Student: The binder, a nanobody, covers a surface of helices, strands and nearby loops on a bacterial YchJ-like middle NTF2-like domain-containing protein.
The target sequence: MQCYCGSKKDFSGCCEPFLKDSSKPLTCEELMRSRYSAYLLVNADYIINTTVKENRYEDDLELIKEYAKSVTWLSLEILHVEKNIVEFKAYYRDVNGVKVQHEKSNFVYEDDMWLYKDGKLFNSKIERNKPCPCGSGKKYKKCCEKQATL
The starting nanobody: QLQLQESGPGLVKPSETLSLTCTVSGGSVRSYYAFWSWIRQPPGKGLEWIGHIRGSGNAYYNPSLENRVTISVDTSKNQFSLKLSSVTAADTAVYYCARSLHFEFDSDDFNYRGQGTLVTVSS

Predicted structure:
Amino acid sequence: MQCYCGSKKDFSGCCEPFLKDSSKPLTCEELMRSRYSAYLLVNADYIINTTVKENRYEDDLELIKEYAKSVTWLSLEILHVEKNIVEFKAYYRDVNGVKVQHEKSNFVYEDDMWLYKDGKLFNSKIERNKPCPCGSGKKYKKCCEKQATL
Amino acid sequence: QLQLQESGPGLVKPSETLSLTCTVSGGSVRSYYAFWSWIRQPPGKGLEWIGHIRGSGNAYYNPSLENRVTISVDTSKNQFSLKLSSVTAADTAVYYCARSLHFEFDSDDFNYRGQGTLVTVSS
Repeated sequence: MQCYCGSKKDFSGCCEPFLKDSSKPLTCEELMRSRYSAYLLVNADYIINTTVKENRYEDDLELIKEYAKSVTWLSLEILHVEKNIVEFKAYYRDVNGVKVQHEKSNFVYEDDMWLYKDGKLFNSKIERNKPCPCGSGKKYKKCCEKQATL
Repeated sequence: QLQLQESGPGLVKPSETLSLTCTVSGGSVRSYYAFWSWIRQPPGKGLEWIGHIRGSGNAYYNPSLENRVTISVDTSKNQFSLKLSSVTAADTAVYYCARSLHFEFDSDDFNYRGQGTLVTVSS
């Protein structure tokens, strides 16, 4: 099956080995893609275990599960990659329609592994004239944006 | 379980700064996986998102208010706060603190919300 992260590789050769802890991401982009797949699969332990320790708190497991279950993930778009930075848009659907999480995420390499540190969020809108994130092949304004008004 | 309680003055004079605090119990403002928000409802109008903050201190604001708004977190007291400067009568509203699990601008999709506190701007 194709990987959820949008790499167009098979899941078994992309994110699955990281999620099963049979190998470690070699880049922050590989980590970011695997964390997206973890959210889609509601694998909250992976999210916590790949976050820097100073940013882990006791109620995180339940919060991550609640968040991951509350949305349907549509697609991941990588905008920019640097040594320790990934900027991306993660598209999802909730009860109010299609949304986007646009984030420039910082990563660190500690204890022989990549870890998510933090990120800056942007107030981004889904572009009306671009292909819909749902994968229909229609423009957003003629697809999911139109459904929200009906 | 999770509880959010607004506190602060209910009356503010024009041109002064509106200051509110939200006390969080049954959860941690430090959690990176939650957004701690301020929203308001002016008389006879719908909810307006003011802004939010994560426990890391990263804040985002409604563009219409961003030059007058500061949201901050005090992790030692498990609180987050709102300061809205240069208030006018148009800032009279019921103010709520809330928690959301997604980053959403201009949204009323909150899984927990305080009971609200009326702030009146009047001379």
How are mutations judged?

Tutor: Each round compares a nanobody mutation with the reference, the best design so far. Every structure and change in binding is a prediction, not a measurement. Numbering runs sequentially along each chain, without an antibody scheme.

Student: With phenylalanine in place of His102 in CDR3, is predicted binding tightened or loosened?

Tutor: Seemingly neither, so histidine stays. Both rings rest against the target's Tyr67 and Val71. Phenylalanine trades a hydrogen bond to target Ser70 for packing with Trp73 and Tyr92, perhaps an even exchange.

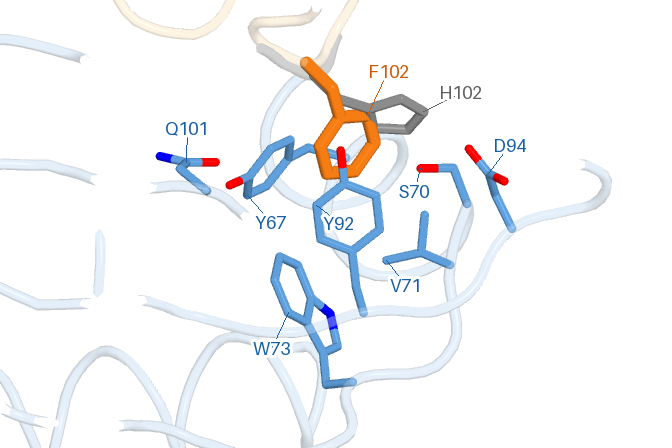
Phenylalanine (new, orange) in place of His102 (old, gray), with target Tyr67, Ser70, Val71, Trp73 and Tyr92 in blue. These views use one predicted model apiece and draw its polar contacts as dashes; only those that persist from model to model count as bonds in the text.

Student: If we put lysine in place of Arg99 in CDR3, should we expect improvement?

Tutor: No, expect a decline. Arginine forms a salt bridge with target Glu66. Lysine keeps the charge, but this variant cannot be placed reliably on the target, leaving the cause uncertain.

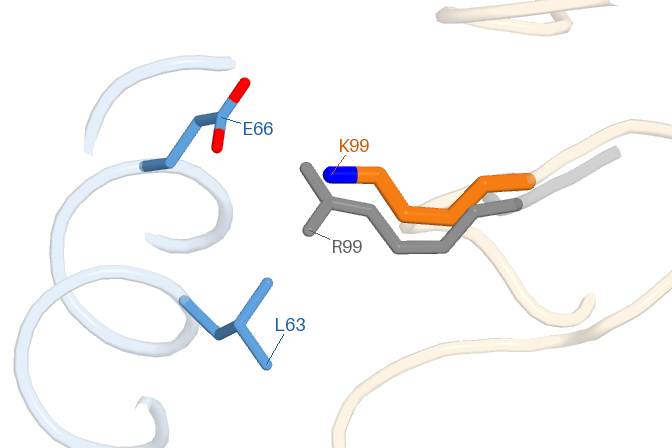
Lysine in place of Arg99, with target Leu63 and Glu66.

Student: How would methionine in place of Tyr60 in CDR2 change engagement?

Tutor: Predicted engagement is about unchanged, so tyrosine stays. It lies against target Leu121 and hydrogen-bonds to its backbone. Methionine loses that bond but also reaches target Phe122 and Asn123, which may compensate. The binder's Phe105 loses touch with that asparagine.

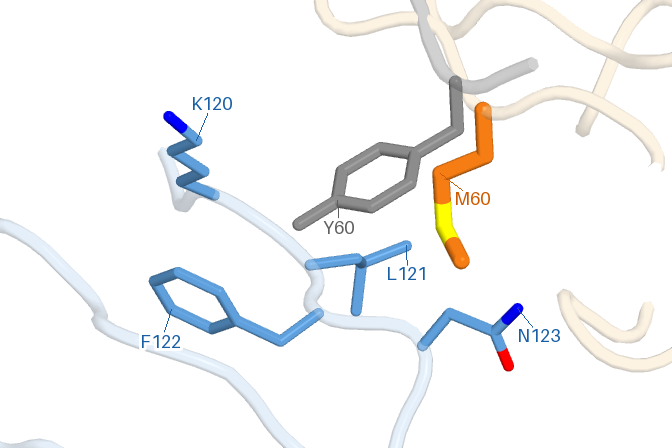
Methionine in place of Tyr60, with target Leu121, Phe122 and Asn123.

Student: Does glycine in place of Arg30 in CDR1 compromise recognition?

Tutor: No, predicted recognition improves, and this becomes the reference. Arginine leans on target Tyr57, which glycine only grazes. The binder's Ser31 now meets that ring, and its Ser28 makes a backbone hydrogen bond to target Asp59. Glycine's flexibility may let the loop settle better.

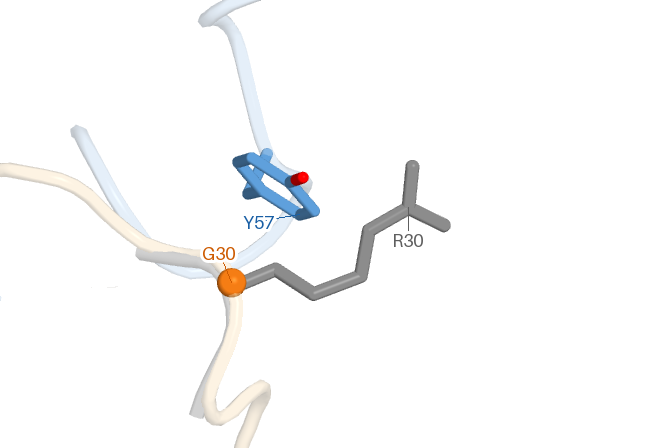
Glycine in place of Arg30, with target Tyr57.

Student: Would you expect asparagine in place of Arg99 to help?

Tutor: No, it should hinder engagement. Here arginine touches target Leu63 and pairs with Glu66. Asparagine, shorter and neutral, holds no lasting contact, and the binder's Tyr33 also loses target Leu63. Arginine's reach and charged tip may both matter.

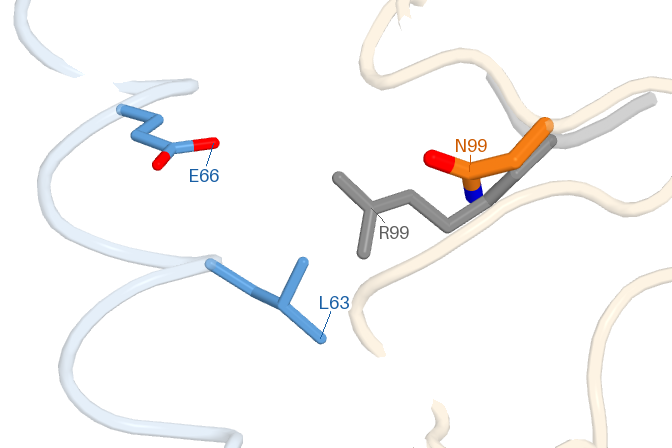
Asparagine in place of Arg99, with target Leu63 and Glu66.

Student: With isoleucine in place of Tyr60, is modelled binding tightened or loosened?

Tutor: Seemingly neither, and the reference stands. Like methionine, isoleucine gives up the hydrogen bond and spreads across target Leu121, Phe122 and Asn123. The binder's Asn58 adds packing with target Lys120 and Leu121, and a bond to the latter's backbone.

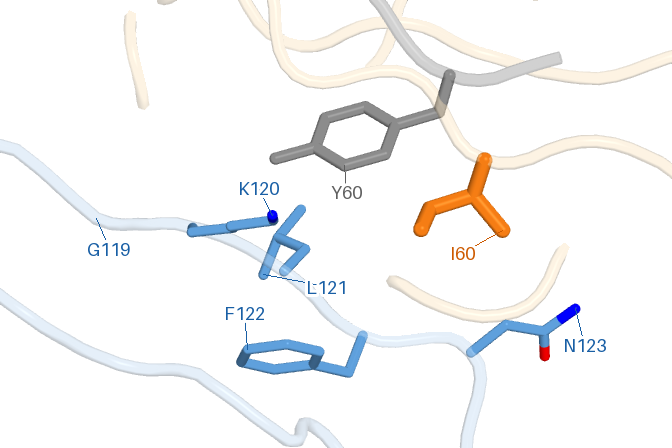
Isoleucine in place of Tyr60, with target Lys120, Leu121, Phe122 and Asn123.

Student: Should we expect improvement from asparagine in place of Leu101 in CDR3?

Tutor: No, expect no meaningful change, so leucine stays. It touches target Glu66 and Tyr67, while asparagine keeps only Tyr67. The binder's His102 loses that tyrosine, but its Tyr32 gains a hydrogen bond to target Tyr116, possibly balancing the losses.

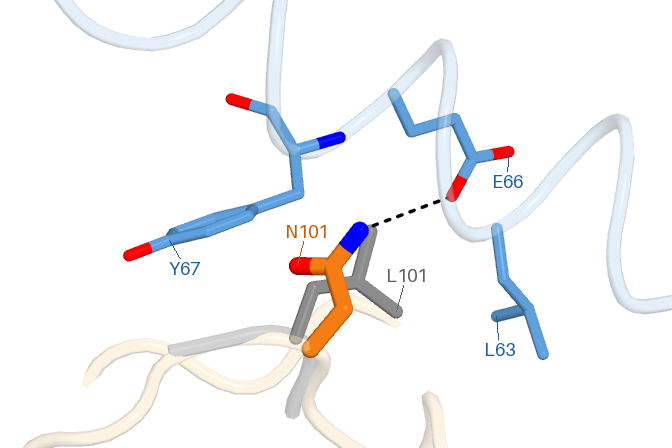
Asparagine in place of Leu101, with target Glu66 and Tyr67.

Student: How would leucine in place of Ala34 in CDR1 change engagement?

Tutor: It greatly weakens predicted engagement. Alanine's methyl group sits against target Leu63. Leucine may be too bulky, though without a dependable model of that complex, crowding is a guess.

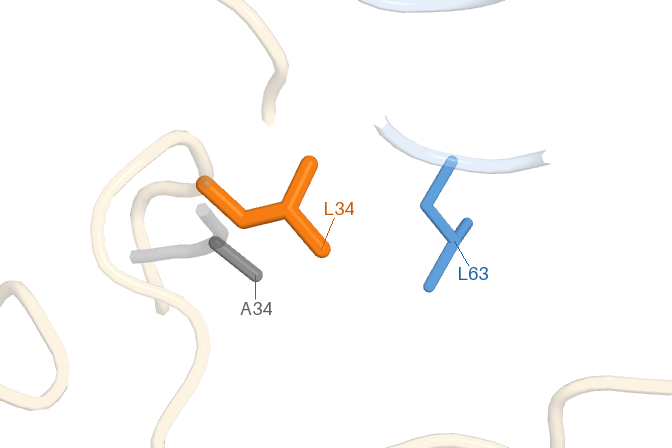
Leucine in place of Ala34, with target Leu63.

Student: Does proline in place of Phe103 in CDR3 compromise recognition?

Tutor: No, modelled recognition improves, and proline joins Gly30 in the reference. Phenylalanine touches only target Leu121 here, whereas proline also meets Tyr67 and Gln101. Its compact ring may fit more snugly and steady the loop.

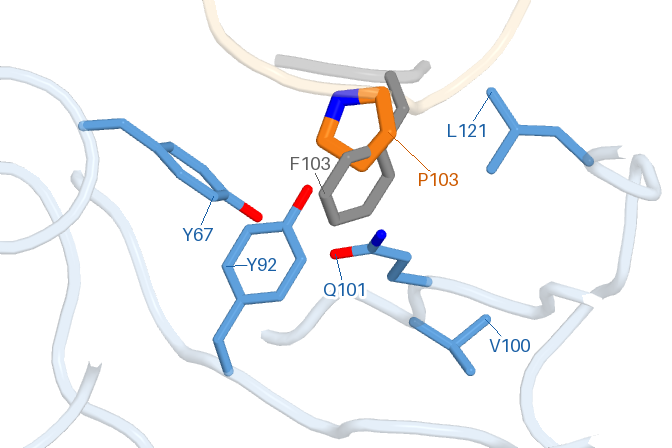
Proline in place of Phe103, with target Tyr67, Gln101 and Leu121.

Student: Would you expect serine in place of Phe105 in CDR3 to help?

Tutor: No, it should hinder engagement severely. Phenylalanine covers target Leu121, Phe122 and Asn123, while small, polar serine finds no stable contact. Uncovering this largely hydrophobic patch probably explains the decline. Hydrogen bonds from binder Ser28 to target Asp59 and from binder Glu104 to target Tyr92 also disappear.

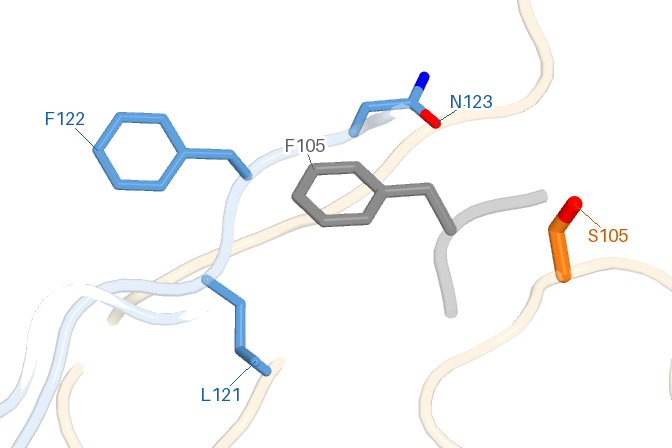
Serine in place of Phe105, with target Leu121, Phe122 and Asn123.

Student: With phenylalanine in place of Tyr60, is predicted binding tightened or loosened?

Tutor: Loosened, by the look of it. The ring still meets target Leu121 but lacks the hydroxyl that bonds to its backbone. Unlike methionine and isoleucine, it gains no packing in return, which may explain the difference.

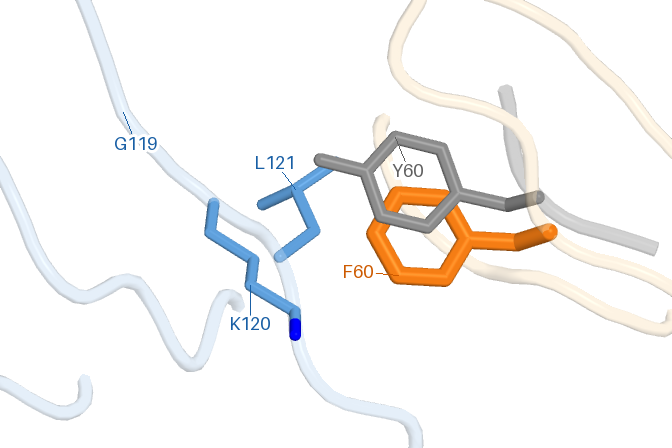
Phenylalanine in place of Tyr60, with target Gly119, Lys120 and Leu121.

Student: If we put methionine in place of Tyr33 in CDR1, should we expect improvement?

Tutor: No, expect a steep decline. Tyrosine hydrogen-bonds to target Arg35 and Thr51 while nestling among Ile47, Asp60, Leu63 and Ile64. Methionine keeps the last two and adds target Tyr67, but makes neither bond. The binder's His102 also loses its bond to target Asp94. The site seems to suit a ring with a polar tip.

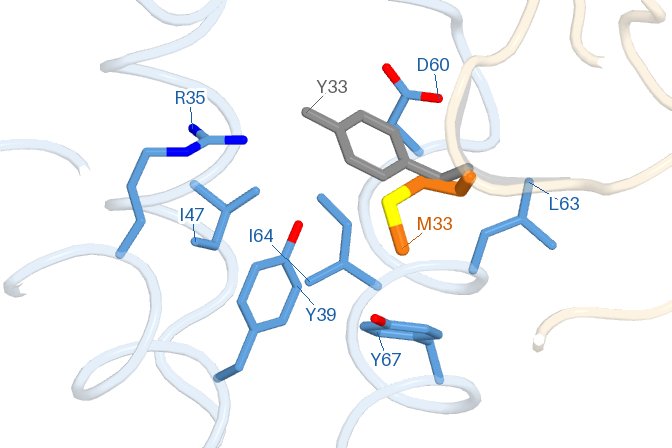
Methionine in place of Tyr33, with target Arg35, Ile47, Asp60, Leu63, Ile64 and Tyr67.

Student: How would arginine in place of Gly30 change engagement?

Tutor: It weakens computed engagement, so glycine stays. Arginine packs against target Tyr57 and hydrogen-bonds to it, where glycine hardly reaches. Those contacts don't explain the decline, though it agrees with the earlier round here.

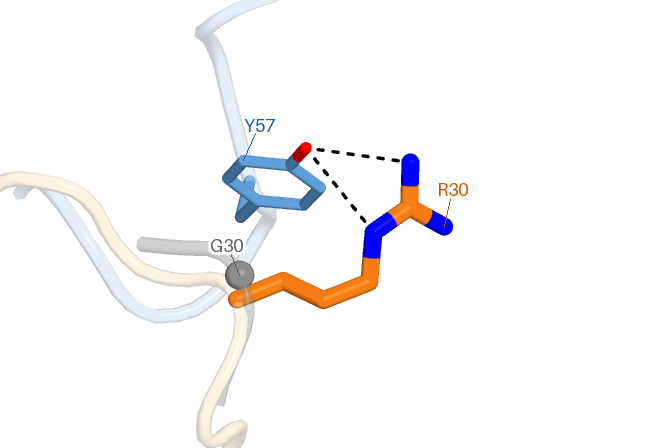
Arginine in place of Gly30, with target Tyr57.

Student: Does valine in place of Ser31 in CDR1 compromise recognition?

Tutor: Yes, predicted recognition suffers badly. Both residues touch target Tyr57, but valine has no hydroxyl to bond with Asp60, probably a central loss. The binder's Ser28 and Tyr33 also lose bonds to target Asp59 and Arg35, respectively. New bonds from binder Tyr32 to target Tyr39 and binder Tyr33 to target Asp60 apparently cannot compensate.

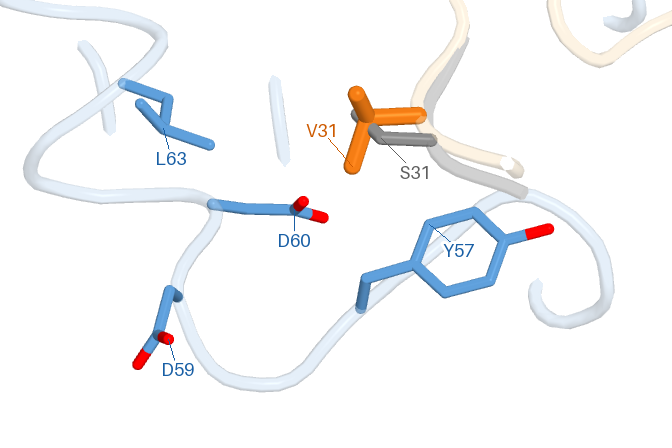
Valine in place of Ser31, with target Tyr57, Asp59 and Asp60.

Student: Would you expect leucine in place of Tyr32 in CDR1 to help?

Tutor: Yes, it should help, and it enters the reference. Tyrosine here touches only target Asp118, while leucine also meets Asn55 and Tyr116, suggesting a better fit for the smaller, branched side chain. The binder's Arg54 gains a hydrogen bond to the backbone of target Gly119, although its Glu104 loses one to target Tyr92.

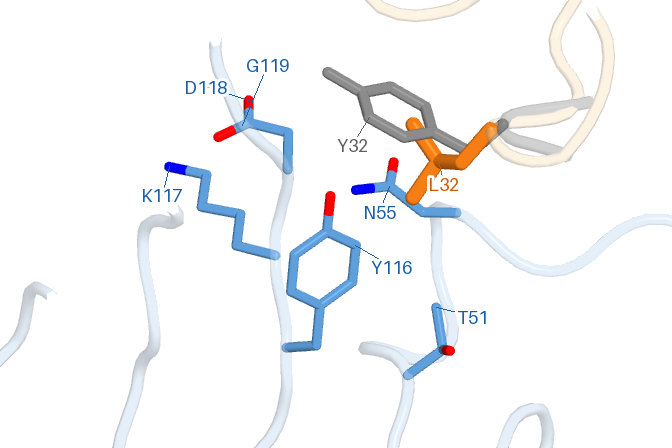
Leucine in place of Tyr32, with target Asn55, Tyr116, Asp118 and Gly119.

Student: With arginine in place of Tyr33, is modelled binding tightened or loosened?

Tutor: Greatly loosened, by the look of it. No trustworthy bound arrangement emerges, so the cause is uncertain. A positive charge may sit poorly near target Arg35 and the hydrophobic Ile47, Leu63 and Ile64 that surround tyrosine.

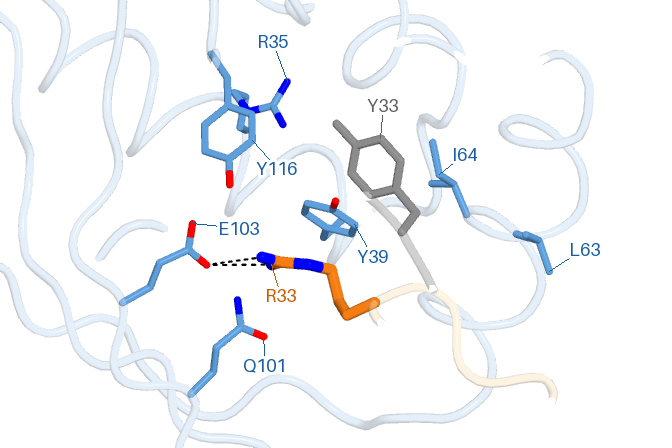
Arginine in place of Tyr33, with target Arg35, Leu63 and Ile64.

Student: Which design ranks highest overall?

Tutor: The one carrying Gly30, Leu32 and Pro103. It is predicted to bind far better than the start, with a confidently modelled interface.
Its sequence: QLQLQESGPGLVKPSETLSLTCTVSGGSVGSLYAFWSWIRQPPGKGLEWIGHIRGSGNAYYNPSLENRVTISVDTSKNQFSLKLSSVTAADTAVYYCARSLHPEFDSDDFNYRGQGTLVTVSS

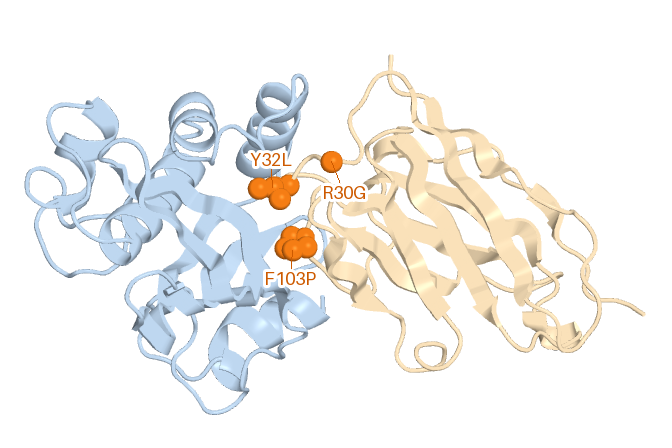
The final complex, with the target pale blue, the binder pale orange and side chains that differ from the start as orange spheres.

Student: What does this target want from a binder?

Tutor: The predictions favor three anchors on the binder: Tyr33, a hydrogen-bonding ring against the target's helices; Ser31, a small hydroxyl for target Asp60; and Phe105, a large hydrophobic group over target Leu121 and Phe122. Around them, they favor glycine at binder position 30, leucine at 32, alanine at 34 and proline at 103.

Arginine is preferred at binder position 99, although the final model shows only its packing with target Leu63, without the salt bridge. Binder position 60 accepts tyrosine, methionine or isoleucine, while 101 tolerates asparagine and 102 phenylalanine.

On the binder, the predictions advise against arginine at 30, lysine or asparagine at 99 and phenylalanine at 60, and most strongly against valine at 31, methionine or arginine at 33, leucine at 34 and serine at 105.